Minibinder designs against a bacterial carrier domain-containing protein

Target, a bacterial carrier domain-containing protein: MNIDAFVLQFVQIFGEEQNNQALINASEDTRLFGEHLDSMGIVFLVTDLESQIFEEFGLDITLADERAMSQKTSPFRSVKTLASYVEILITESKAGK

Starting binder: SIEEEKAILRKLFDGLLKQAKKVYLMIEAGDLPRDKLNAILSEAKALYADFQSHPFQVVNSDDEDAREFHRFVKELAELLISMVEEALAQ

Folding the sequences together gives this model.
Amino acid sequence: MNIDAFVLQFVQIFGEEQNNQALINASEDTRLFGEHLDSMGIVFLVTDLESQIFEEFGLDITLADERAMSQKTSPFRSVKTLASYVEILITESKAGK
Amino acid sequence: SIEEEKAILRKLFDGLLKQAKKVYLMIEAGDLPRDKLNAILSEAKALYADFQSHPFQVVNSDDEDAREFHRFVKELAELLISMVEEALAQ
Repeated sequence: MNIDAFVLQFVQIFGEEQNNQALINASEDTRLFGEHLDSMGIVFLVTDLESQIFEEFGLDITLADERAMSQKTSPFRSVKTLASYVEILITESKAGK
Repeated sequence: SIEEEKAILRKLFDGLLKQAKKVYLMIEAGDLPRDKLNAILSEAKALYADFQSHPFQVVNSDDEDAREFHRFVKELAELLISMVEEALAQ
């Protein structure tokens, strides 16, 4: 499955669970932290996303990973930046093991 | 430098998020051992003190994403401390 599509679908399903219309209707440019999610929302999102990555890809990754946070843009700014962050973590996980 | 400040913020974010996830899962499971909560609170306060001690120049930069990330790290530290203090008050 394409990582960008996986993350977008995850955000939309997460939005349904949180009754958050902006996330239900999300696109790659949809803002996350600061506009549609606060810090608690990000904690929920990270926890659920880590579980879905394990279920979909069989990879036990941690989103709070210092290596992946070397990106110029905050991972939690938008769906697009979140997808790029997840792709980096998955790629590094496969390369390291 | 701005890059050094970003590195500091990334380290604090990693530590804070790991602890916030742990506390969230403890609350969800209904398993709130006081010794673990006190250890997390102590670490969270130390991380927040480190954050407060640094005169981040990034807050005055024209890099909007860096300013948002600084605010996010601050809010996450405050959230974590609040979550643990409320759990300990149970």

All structures and effects on binding were computed, not measured.

Design 1. With E28->K and R71->E, computed binding went up sharply. On binder helix 1, E28 had lacked a steady partner, whereas K28 formed a salt bridge with target D48. On helix 3, E71 gave up arginine's faint contact with target F33 and G34. The binder shifted, and its Y24 gained a hydrogen bond to D48. Charge pairing probably helped, although neither replacement was tested alone. This design became the parent, the base for further replacements.

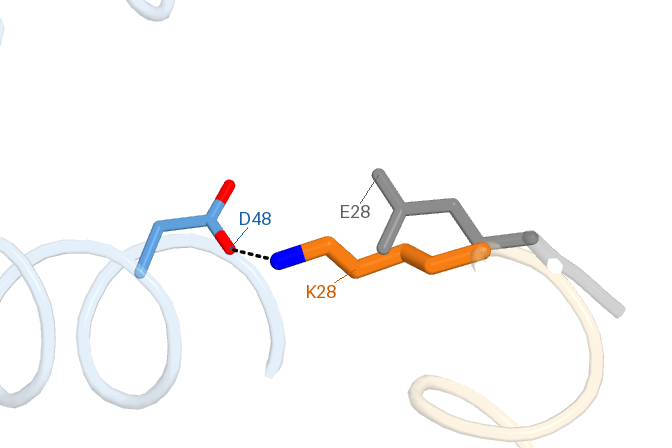
E28->K beside target D48, with the old binder laid onto the new pose, the old side chain gray, the new one orange and the target blue. These views use one predicted model apiece and draw its polar contacts as dashes; the discussion ignores those that don't recur across predictions.

Design 2. F13->I with L25->Y ranked far below the parent. Binder F13, on helix 1, had lain against target A64, D65 and M69, and isoleucine kept only M69. Y25 met target T47 more fully than leucine had, but the pose moved and binder Y24 lost its hydrogen bond to target D48. Losing the broad ring at position 13 may have been the main cost. Both replacements were dropped.

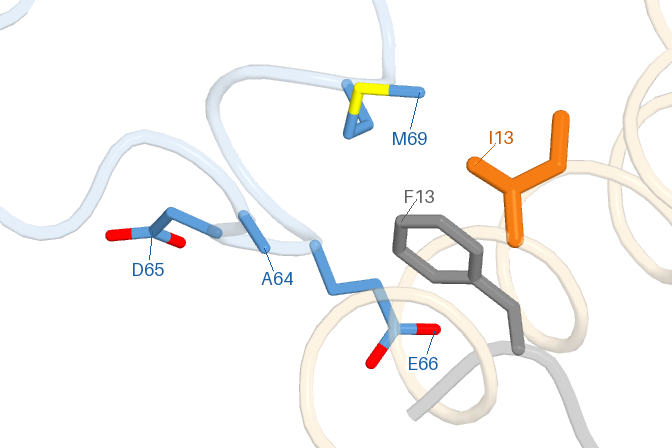
F13->I with target A64, D65, E66 and M69.

Design 3. After V23->F and D65->N, the modelled interface improved. Binder position 65, on helix 3, traded a salt bridge with target R77 for hydrogen bonds to the backbone of target Q71 and S74. An amide can donate as well as accept hydrogen bonds, which may suit this loop. Binder F23 grazed target M40, where valine had made no steady contact, so it may also have contributed. Both were carried forward.

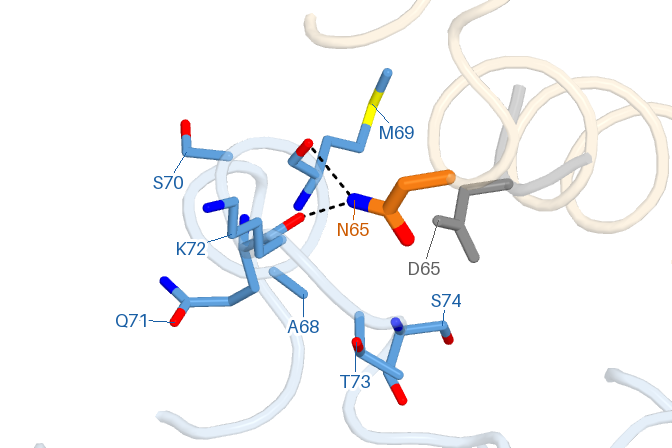
D65->N beside the target stretch from A68 to S74.

Design 4. The single replacement L9->M sent computed binding steeply down. On helix 1, leucine had only brushed target M69, while methionine settled against it, as did binder K6. Binder F13, however, lost its contact with M69. The longer side chain may have disturbed the packing there, though the contacts hardly explained so large a fall. L9 stayed.

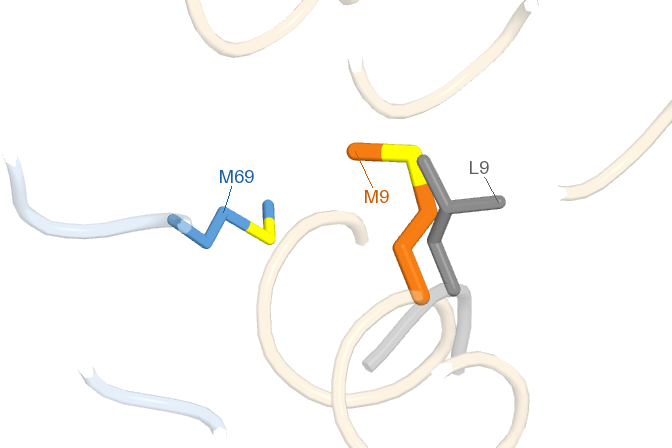
L9->M next to target M69.

Design 5. A20->L plus F72->Y scored far below the parent. The binder could not be placed with confidence, so no new contacts could be read. In the parent, A20 on helix 1 had nestled against target M40 and V43, and F72 on helix 3 among target F33, S39, I42 and F76. Extra bulk at the first site or a buried hydroxyl at the second could have been responsible. Neither was kept.

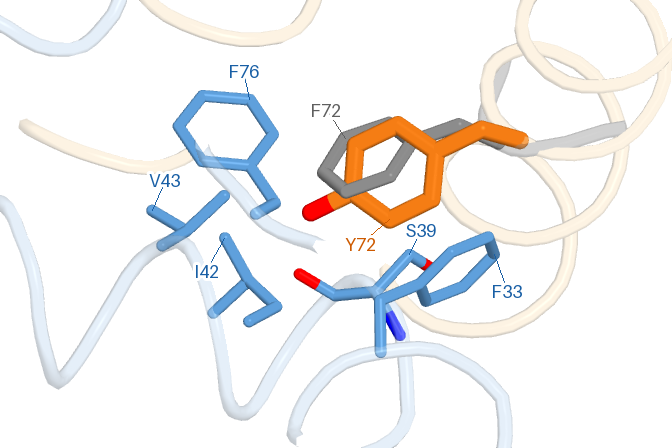
F72->Y laid onto the parent's pose, with target F33, S39, I42, V43 and F76.

Design 6. Combining L17->F with E71->R gave a design that ranked higher. On helix 1, L17 had reached only target A64, while phenylalanine also reached V43 and V46, plausibly filling that hydrophobic patch better. Binder F13 gained target A64 but lost D65, E66 and M69. R71, the starting residue restored, only skimmed target F33, which made F17 the likelier contributor. Both entered the parent.

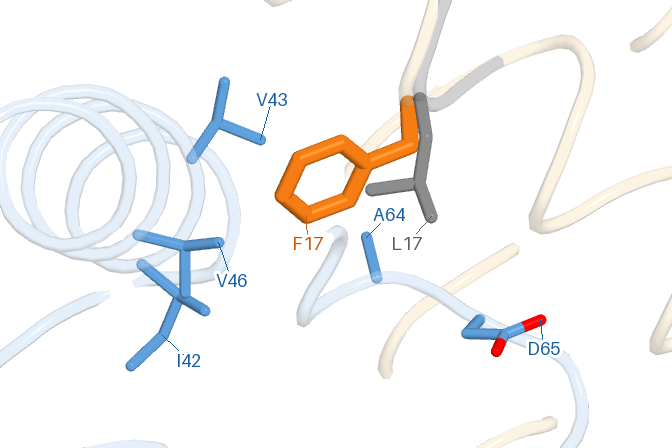
L17->F among target I42, V43, V46, A64 and D65.

Design 7. With E75->N and L76->N on helix 3, the modelled interface deteriorated severely. Binder E75 had hydrogen-bonded to the side chain and backbone of target S39. Binder L76 had bonded to S39 through its own backbone and rested against target M40 and V43. The asparagines made only glancing contacts, and the pose shifted. Asparagine was probably too short for one role and too polar for the other. The parent was retained.

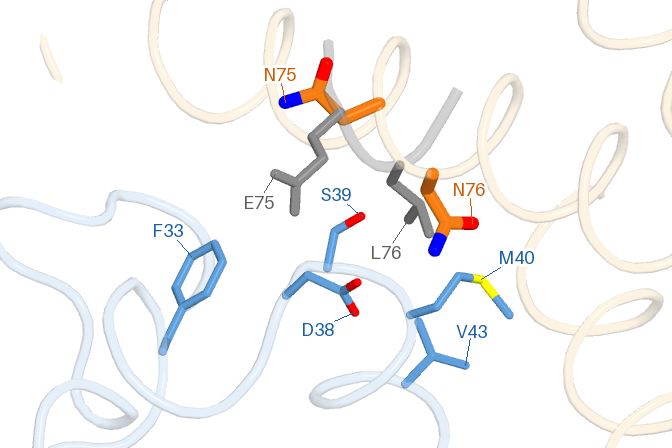
L76->N and E75->N with target F33, D38, S39, M40 and V43.

Design 8. A20->T together with E64->M ranked worse. Binder T20 kept target M40 and V43 and added F44, while M64 on helix 3 gave up glutamate's salt bridge with target R77. The bridge between binder K21 and target E50 also disappeared. Lost charge pairs or crowding by the branched threonine could account for the decline. Neither replacement went forward.

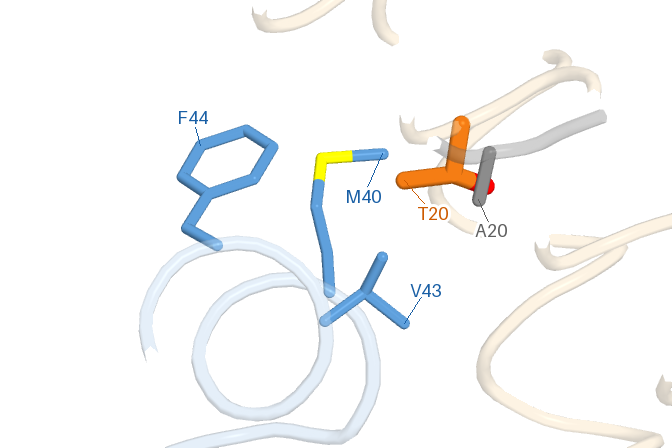
A20->T facing target M40, V43 and F44.

Design 9. For A20->I with Y24->W, computed binding went down a long way. Both side chains touched more of the target: I20 added F44, and W24 added Q18 while keeping tyrosine's contacts, including a hydrogen bond to D48. Yet the binder moved, and its L9 and R10 came away from target M69. The added bulk may have levered the early part of helix 1 out of place. Both were discarded.

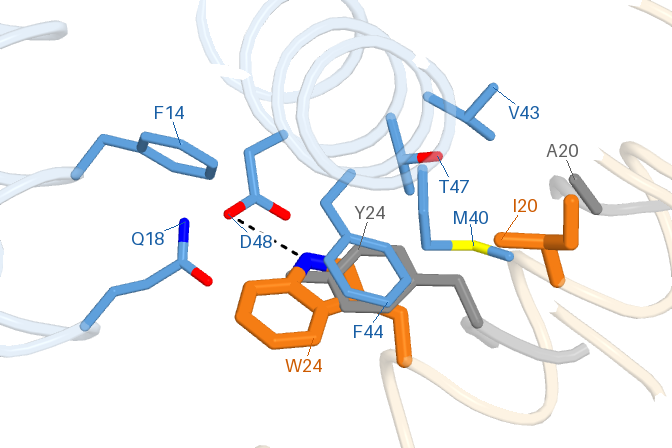
Y24->W and A20->I with target Q18, M40, V43, F44, T47 and D48.

Design 10. The helix 3 pair E68->T and E75->H ranked much lower than the parent. Binder T68 still touched target F33 but lost glutamate's contact with S74 and salt bridge with R77. Binder H75 made neither of glutamate's hydrogen bonds to target S39. Long acidic side chains seemed to suit these polar partners, although the two losses could not be separated. Both glutamates stayed.

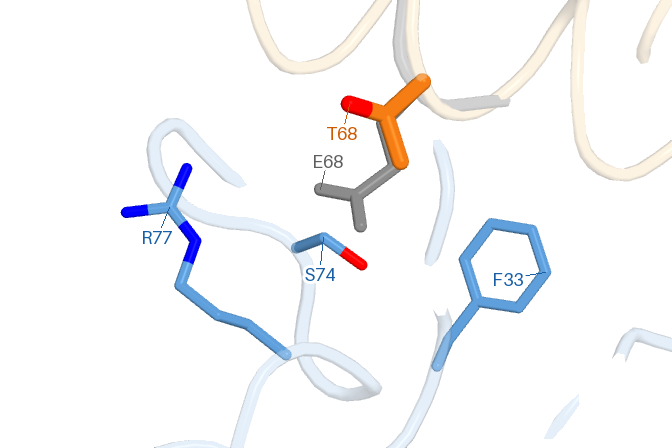
E68->T with target F33, S74 and R77.

Design 11. On its own, F69->L scored above the parent. On helix 3, phenylalanine had touched target A68, M69, P75 and F76, whereas leucine touched only M69. Meanwhile binder R10 gained a hydrogen bond to target S70, and binder F13 regained target D65. The smaller hydrophobic side chain may have let helix 1 seat more comfortably. L69 was carried forward.

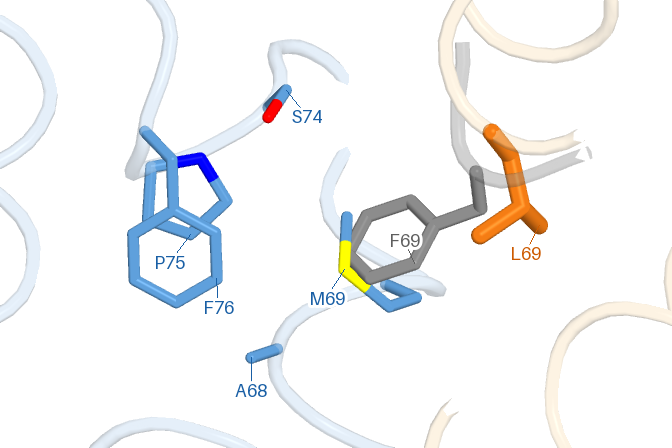
F69->L beside target A68, M69, S74, P75 and F76.

Design 12. K11->N and A20->K, both on helix 1, ranked far worse. No reliable arrangement of the complex emerged. Binder K11 had made only marginal contact with target E66, so suspicion fell on position 20, where a long, charged lysine would have faced the hydrophobic target residues M40 and V43. The parent was unchanged.

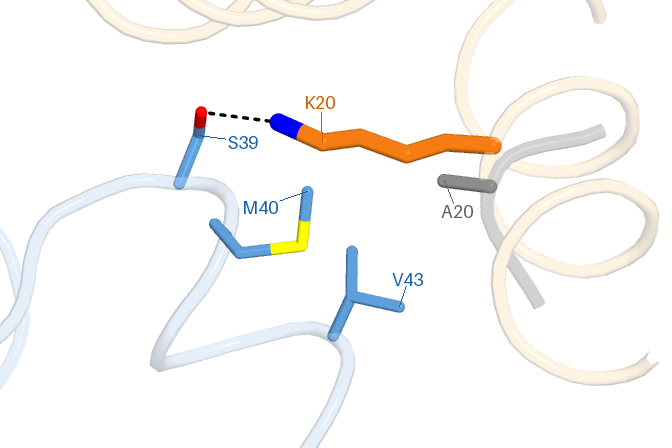
A20->K laid onto the parent's pose, with target S39, M40 and V43.

Design 13. E64->P with L80->F left computed binding about level. In this parent, E64 only grazed target R31 and R77, so little was apparently lost when proline made no steady contact. Further along helix 3, F80 leaned on target M40 as leucine had. Neither replacement was adopted.

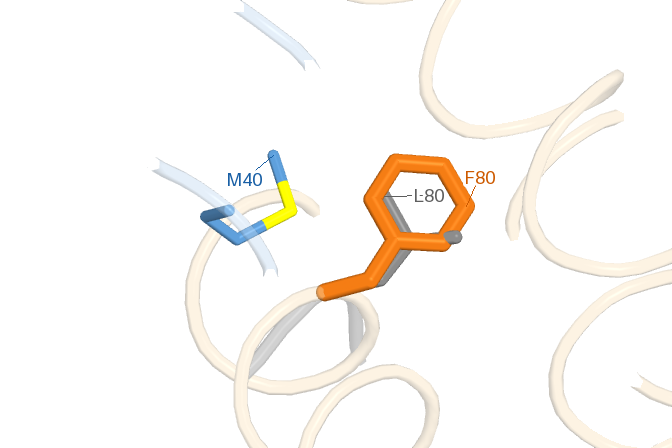
L80->F next to target M40.

Design 14. The design carrying Y24->N and L79->K roughly tied with the parent. Binder N24 kept target F44 and hydrogen-bonded to T47 instead of D48. On helix 3, K79 preserved leucine's contacts with target D38 and M40 and added a salt bridge to D38. That bridge may have offset the loss of the aromatic ring, or both changes may have been neutral. Y24 and L79 remained.

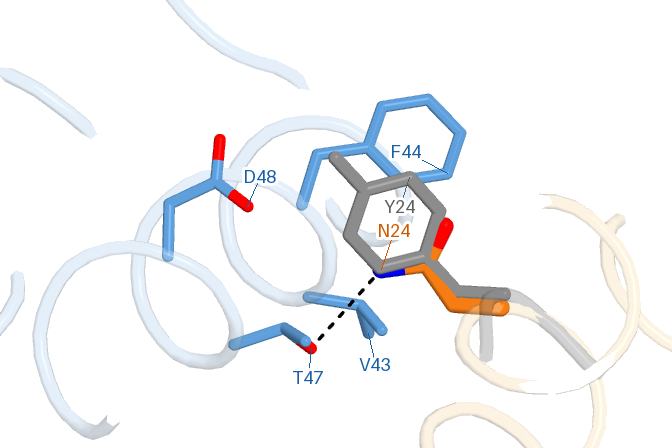
Y24->N with target V43, F44, T47 and D48.

Design 15. D14->H combined with A20->R scored far below the parent. The complex could not be modelled with confidence. Histidine removed the acidic binder D14 from beside the acidic target E66, but arginine brought bulk and charge to the spot where alanine had met target M40 and V43. The latter was the likelier cause, given the other designs with larger residues there. Both were rejected.

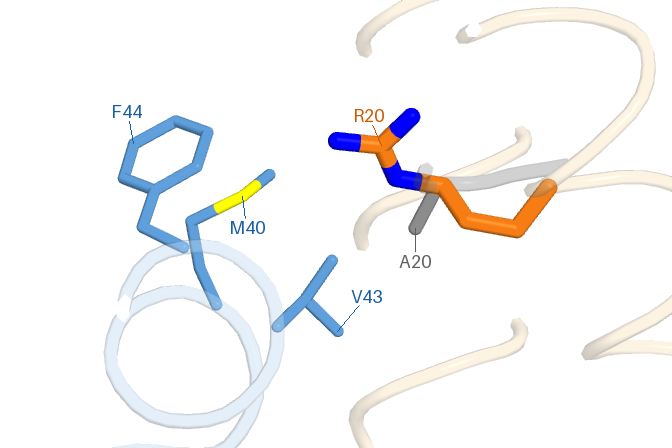
A20->R with target M40, V43 and F44.

Design 16. With D14->E alone, the ranking was essentially unchanged. The longer side chain on helix 1 added contact with target D65 and a hydrogen bond to the backbone of target E66. Its negative charge still lay near that of E66, which may have limited any benefit. D14 was kept.

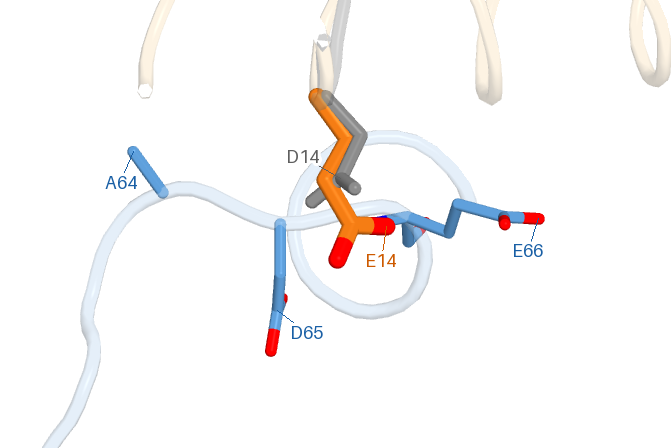
D14->E beside target A64, D65 and E66.

The best overall was design 11, which ranked far above the start and differed from it by L17->F, V23->F, E28->K, D65->N and F69->L.

Final binder: SIEEEKAILRKLFDGLFKQAKKFYLMIKAGDLPRDKLNAILSEAKALYADFQSHPFQVVNSDDENARELHRFVKELAELLISMVEEALAQ

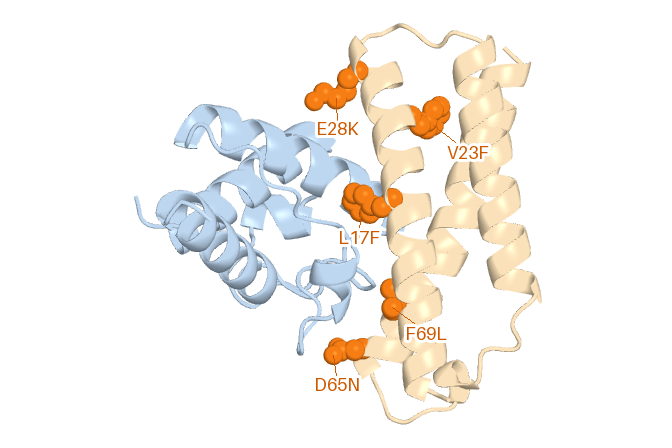
The whole final complex, with the target pale blue, the binder pale orange and the side chains that differ from the start as orange spheres.

The predictions favored a hydrophobic core formed by binder helices 1 and 3. It used aromatic rings at binder F13 against target A64 and M69, at F17 against target V43 and V46, and at F72 against target F33 and I42. Binder L76 covered target M40 and V43, with binder L79, L80 and M83 also around M40. Bigger was not always better: leucine outranked phenylalanine at binder position 69, and every design that enlarged binder A20 ranked lower, though each carried a second replacement.

Around that core, the predictions favored matched polar partners: binder K28 and Y24 for target D48, binder E75 for target S39, binder E68 for target S74 and R77, and an amide at binder position 65 for the loop backbone near target K72. Some changes at binder positions 14, 24, 64, 79 and 80 were tolerated. The predictions argued against methionine at binder position 9 and, on the evidence of paired replacements, against bulk or charge at 20, isoleucine at 13, tyrosine at 72, asparagine at 76 and removal of the glutamates at 68 and 75.